User: The target is the BRCT domain of DNA ligase from Mycobacterium leprae: SVLPTCEGLTIVVTGSLAGFSRDDAKEAIVARGGKVAGSVSKKIAYVVVGDLPGYKYDKAVELGVPILNEDGFRLLLEQGPPVQQVVD

The starting binder is a nanobody, numbered sequentially along its chain: QVQLVESGGGLVQAGGSLRLSCAASGFDIDVWRMEWYRQAPGKEREGVAVLSEYGHGTRYADSVKGRFTISRDNAKNTVYLQMNSLKPEDTAVYYCNVEKELEDEDDLEYWGQGTQVTVSA

Computed backbone of the complex, before any changes:
């Protein structure tokens, strides 16, 4: 099984990732305890931005929500947020 | 209901060309994000080409740049992948994918069933 590196995180995905379809990204997040949302708000932990992003990228910039590129997304899935410990 | 049907795959010699089609029904493709993915045996599925919402931008995998072109014909509600200068490494099942981002609901995403492309040496 995978570590719950996204536990407690709600994540939005926009644009096109080279290594993940939209469904792949959703599955990866949910498998690690996270949630996927369709709307960007200040409660969103990260917005994952692929190529040719939609309006959700502009919204993330406007609201100051942290943005990850695909490499950052892969790191999040593997390690969780920086220096974060897994909490049961 | 929404349906995507790929066609145009087949067997072709290296250096040849194929044109894949993805015919859509149940929605208007000109406002949706259109993508082609491919999956070779034993490999992960990878993105090949993207046509952004409203058709304002395109992106290609480095391995296919200059050889593949994504386009669409709104009158036929069909997206295409023109594949030129084909290599054995392009052998894969090719999948059409469409996406639409929604503001207050889950984004929509639909897949076709795939079409086989085989490039012989």
């Amino acid at each position: 099984s995978v570590l719950p590196t996204c536990e407690g995180l709600t994540i939005v995905v926009t644009g096109s990732l080279a290594g993940f379809s939209r469904d792949d990204a959703k599955e990866a997040i949910v498998a690690r305890g996270g949630k996927v949302a369709g709307s960007v708000s200040k409660k969103i932990a990260y917005v994952v931005v692929g190529d040719l992003p939609g309006y959700k990228y502009d919204k993330a910039v406007e609201l100051g929500v942290p943005i990850l590129n695909e490499d950052g997304f892969r790191l999040l899935l593997e390690q969780g947020p920086p220096v974060q410990q897994v909490v049961d | 209901q929404v349906q995507l049907v790929e066609s145009g795959g087949g067997l072709v010699q290296a250096g040849g060309s194929l044109r894949l089609s993805c015919a859509a029904s149940g929605f208007d493709i000109d406002v949706w994000r259109m993508e082609w993915y491919r999956q070779a045996p034993g490999k992960e599925r990878e993105g090949v080409a993207v046509l952004s919402e409203y058709g304002h931008g395109t992106r290609y995998a480095d391995s296919v740049k200059g050889r593949f072109t994504i386009s669409r014909d709104n009158a036929k509600n069909t997206v295409y992948l023109q594949m030129n200068s084909l290599k054995p490494e392009d052998t894969a099942v090719y999948y059409c994918n469409v996406e639409k981002e929604l503001e207050d609901e889950d984004d929509l995403e639909y897949w076709g069933q795939g079409t086989q492309v085989t490039v012989s040496a």

Where do they meet?

Model: The site spans the target's loops at G15–S21, G38–S39 and D51–G54, neighbouring strand residues such as T14, and helical R22, D23, Y55 and K56. The nanobody's framework and CDRs cover the S16 region, while its acidic CDR3 faces target R22 and K56. All structures and outcomes here come from a prediction model, so real binding may differ.

User: What does E103G/E105Q/D107Y in CDR3 do?

Model: It comes out far behind in the prediction, with no reliable pose. It removes D107's salt bridges to target R22 and K56, while glycine may loosen a backbone that hydrogen-bonded to target Y55. Either could contribute.

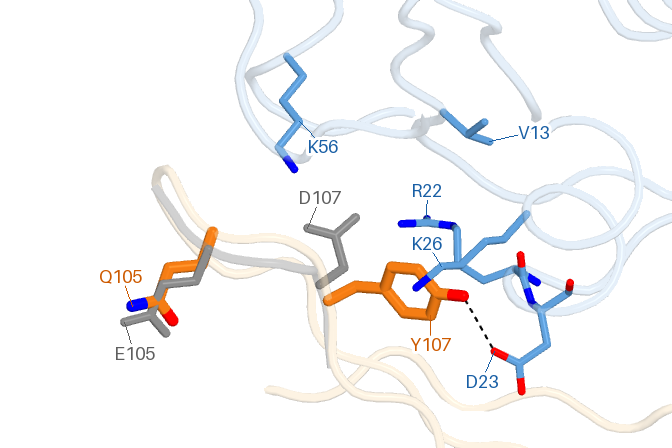
Binder D107Y and E105Q with target R22, D23, K26 and K56; old side chains are gray, new ones orange and target residues blue. Here and below, any dashes link polar atoms that lie close in one sampled model; some don't hold up in repeat predictions, and the text doesn't count them.

User: And L102I/E103D/E105D in the same loop?

Model: The modelled interface is essentially unchanged. These conservative replacements preserve the backbone bond from 103 to target Y55, and 102 and 105 still only graze the target. The starting sequence remains the working design.

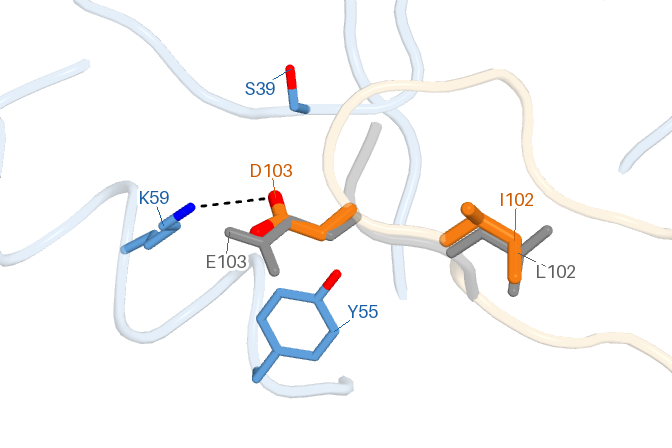
Binder E103D and L102I with target S39, Y55 and K59.

User: What about E46Y/E99W/E109Q?

Model: This mutant is predicted to boost binding and becomes the working design. Framework Y46 rests against target A18 and G19, where glutamate hardly reached. In CDR3, W99 trades a salt bridge to target R22 for packing against G15 and R22. Q109 hydrogen-bonds to target D23 without glutamate's like charge. Added packing and reduced repulsion plausibly share the credit.

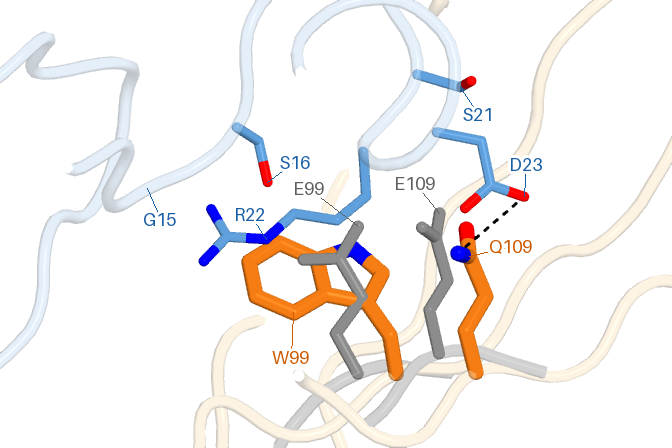
Binder E109Q and E99W with target G15, R22 and D23.

User: How does G47V/E101F/L102A fare?

Model: It falls far behind in the prediction and finds no dependable pose. In CDR3, phenylalanine cannot reproduce E101's hydrogen bond to target T14 or salt bridge to K56. Framework 47 and CDR3 102 made backbone bonds to target A18 and K56, which may also be disturbed.

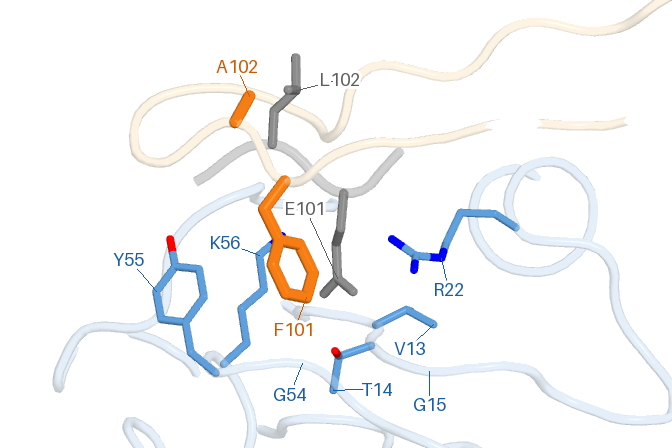
Binder E101F and L102A with target T14, G15, R22 and K56.

User: And Y46Q/E101N/Q109R?

Model: The modelled interface deteriorates sharply, leaving the pose uncertain. Asparagine is polar but lacks E101's charge and reach. Arginine at 109 would put positive charge beside target R22, and the ring that lay against target A18 and G19 is gone.

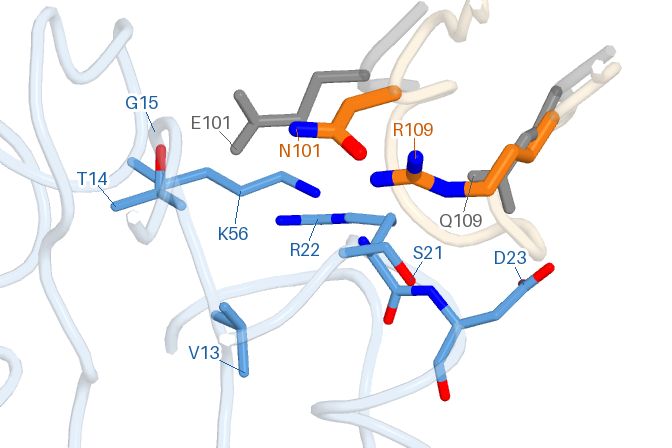
Binder E101N and Q109R, overlaid on the earlier pose, with target T14, R22, D23 and K56.

User: What happens with V50T/S52R/D107F?

Model: It is predicted to diminish binding greatly, and no pose is trustworthy. CDR2 residues V50 and S52 both sat against target L52, a greasy neighbour that may suit neither added polarity nor a bulky charge. D107's salt bridges, in this design to target R22 and K26, are also removed.

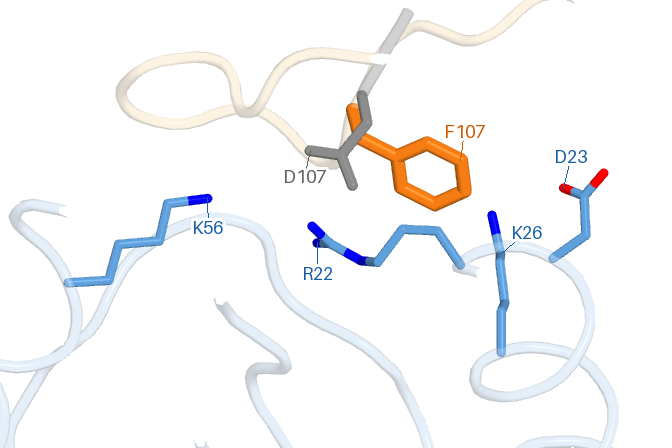
Binder D107F with target R22, D23, K26 and K56.

User: And Y46D/G47S/D107T?

Model: That comes out behind in the prediction. D46 gives up tyrosine's packing on target A18 and G19, although S47 touches A18 and keeps its backbone bond. T107 hydrogen-bonds to target R22 in place of the salt bridges, and binder D106 takes over pairing with target K26. Apparently this compensation is incomplete.

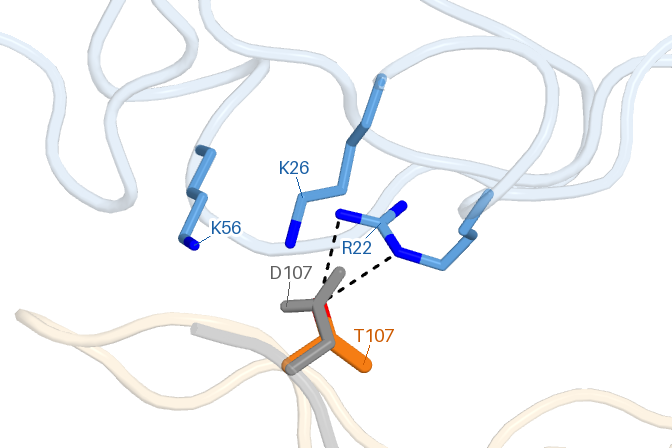
Binder D107T with target R22, K26 and K56.

User: What does D30S/G47L/E105P do?

Model: The modelled interface improves, making this the working design. L47 adds packing against target S16 and A18 while retaining the backbone bond. E105 only skimmed target G38, whereas P105 lies against V36 and A37 and bonds to K26 through its backbone, perhaps because proline stiffens the loop. CDR1 position 30 makes no lasting contact before or after.

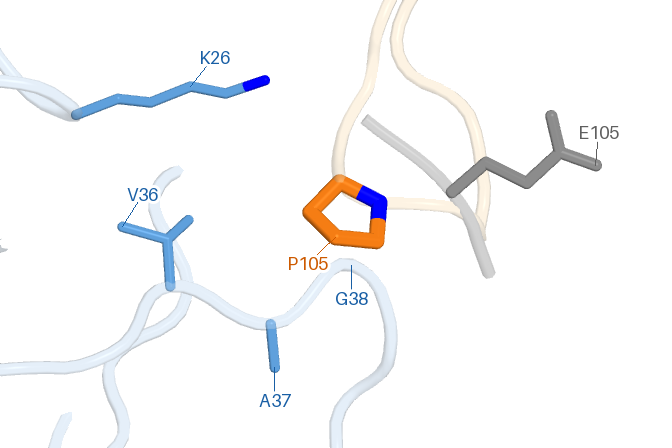
Binder E105P, with the old binder overlaid on the new pose, beside target K26, V36, A37 and G38.

User: How about L47M/V50S/W99V?

Model: It is predicted to diminish binding. M47 no longer covers target S16, S50 swaps packing on S16 and L52 for a hydrogen bond to S16, and V99 reaches R22 but not G15. Binder P105 also loses its contacts. Reduced nonpolar coverage is a likely cause.

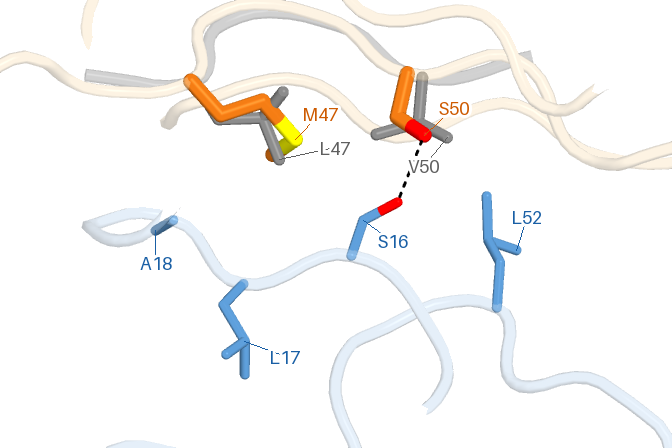
Binder L47M and V50S with target S16, L17, A18 and L52.

User: And Y46L/L47F/W99Y?

Model: It comes out about level, so the working design stays. L46 touches target G19 instead of A18. F47 covers target S16 and A18 but loses the backbone bond, and Y99 contacts R22 without G15. Binder V50 loses its packing, while binder E35 gains a salt bridge to target R22, which may offset the losses.

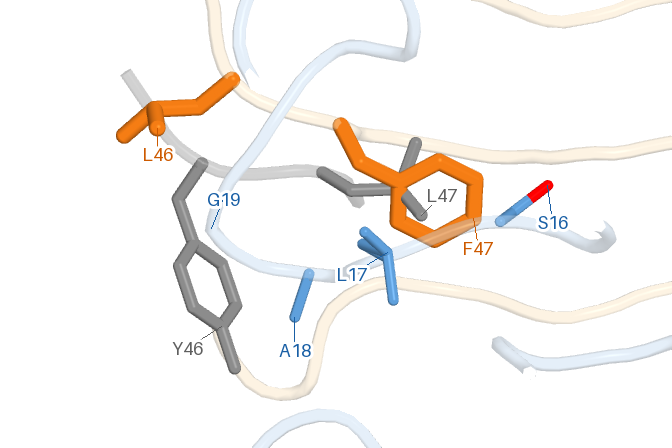
Binder L47F and Y46L with target S16, L17, A18 and G19.

User: What about Y46F/L102I/D107I?

Model: This mutant comes out ahead in the prediction and is the new working design. I107 lies against target R22 instead of forming salt bridges; arginine's long aliphatic stem can suit a nonpolar partner. I102 keeps the backbone bond to target K56, and F46 only brushes A18. Binder E101 gains packing on target K56 and E103 bonds to target S39, while P105 lets go of K26 and V36. The gain may reflect CDR3 resettling, but no replacement is isolated.

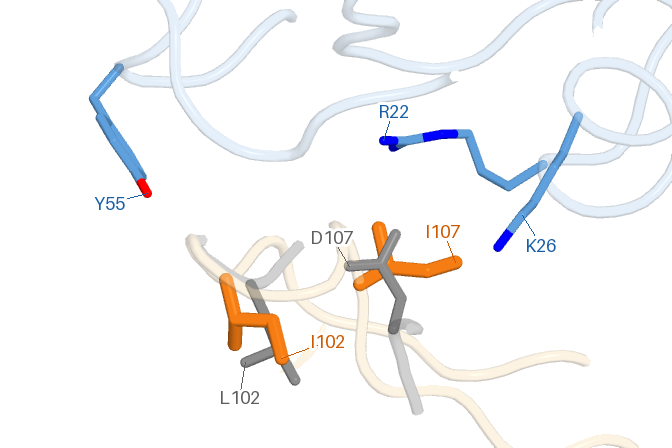
Binder L102I and D107I with target R22, K26 and Y55.

User: And I29V/D106E/Q109D?

Model: The modelled interface deteriorates badly. In CDR3, E106 loses aspartate's packing on target V36 and backbone bond to K56. D109 gains a salt bridge to target R22 but sits near negative D23, and binder E101 loses its own bridge to R22. CDR1 position 29 stays out of steady contact, so the CDR3 replacements are likelier causes.

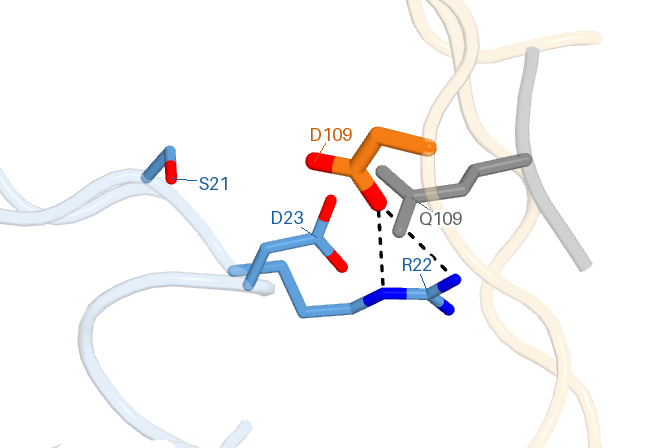
Binder Q109D with target S21, R22 and D23.

User: What does L47G/V50Y/W99E do?

Model: It ends up far behind in the prediction, without a credible pose. Positions 47 and 99 regain their starting residues, surrendering packing on target S16, A18 and G15. Tyrosine may also be too large for valine's place against target S16 and L52.

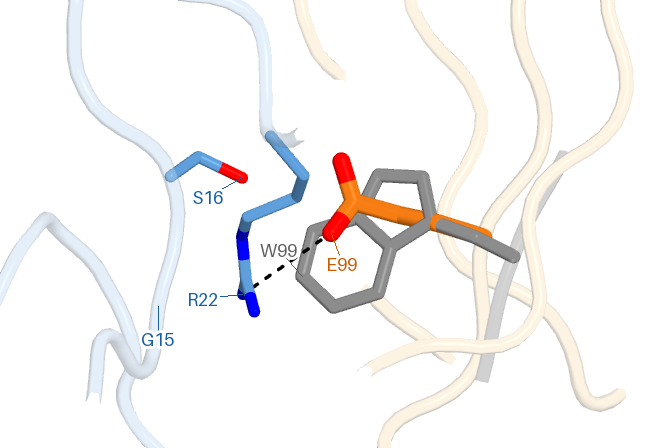
Binder W99E with target G15, S16 and R22.

User: And L47G/P105E/Q109E?

Model: These reversions are predicted to diminish binding heavily. G47 keeps the backbone bond to target A18 but loses the packing. E105 lacks proline's backbone bond, by now made with target G38, and E109 restores negative charge beside target D23. Binder I102 and E103 also lose bonds to target K56 and S39, suggesting a wider loop disturbance.

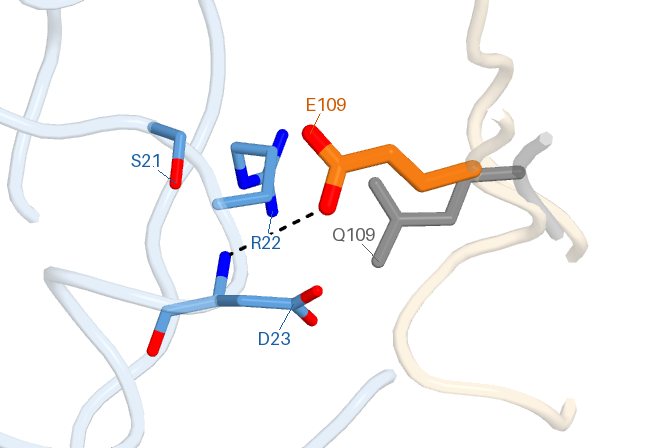
Binder Q109E with target S21, R22 and D23.

User: How does L47Q/I102V/P105I fare?

Model: The modelled interface deteriorates. Q47 bonds to target L17's backbone and still touches A18, but gives up S16 packing and the A18 backbone bond. V102 retains its bond to target K56, while I105 loses the one to G38. A new salt bridge from binder D106 to target R22 seems insufficient compensation.

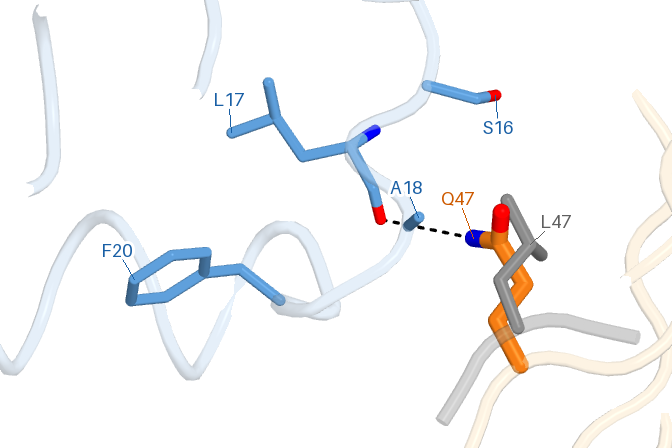
Binder L47Q with target S16, L17, A18 and F20.

User: And S52W/W99T/E101S?

Model: It comes out far behind in the prediction, with no settled pose. Serine lacks the length and charge for E101's network with target T14, G15, R22 and K56. Threonine offers less packing surface than W99, and W52 may crowd target L52.

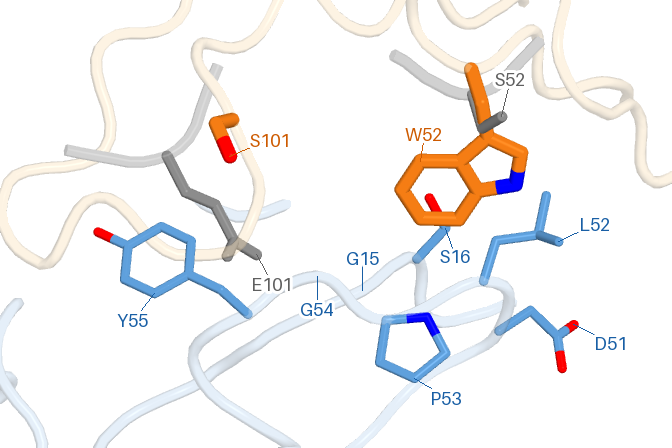
Binder E101S and S52W, overlaid on the earlier pose, with target G15, S16, L52 and Y55.

User: Which design is best overall?

Model: The one carrying D30S/E46F/G47L/E99W/L102I/E105P/D107I/E109Q. It comes out far ahead of the start in the prediction, with a moderately confident interface: QVQLVESGGGLVQAGGSLRLSCAASGFDISVWRMEWYRQAPGKERFLVAVLSEYGHGTRYADSVKGRFTISRDNAKNTVYLQMNSLKPEDTAVYYCNVWKEIEDPDILQYWGQGTQVTVSA

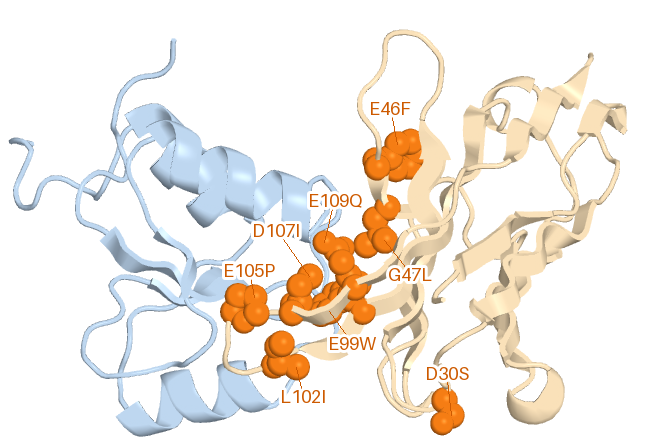
The final complex, with the target pale blue, the binder pale orange and side chains differing from the start as orange spheres.

User: What does this target want from a binder?

Model: The predictions favor nonpolar packing around a polar core, though every mutant combines replacements, so individual preferences are inferred. That core includes binder R33 and E35, bonded to target S16, and E101, which links target T14, G15, R22 and K56. Every mutant replacing E101 loses a reliable pose.

Around it, they favor leucine at 47 over target S16 and A18, V50 and a small residue at 52 against target L52, and an aromatic at 99, preferably tryptophan, beside target R22. Binder Y37 and W111 cover target S21. Further along CDR3, they favor P105 and D106 for backbone bonds to target G38 and K56, isoleucine at 107 against R22, and neutral glutamine at 109 for D23.

Avoid charge at 109, aromatic rings at 107, polar or bulky replacements at 50 and 52, and shrinking 47 or 99. Salt bridges alone are a poor guide here, since the best modelled design gives up those at both 99 and 107.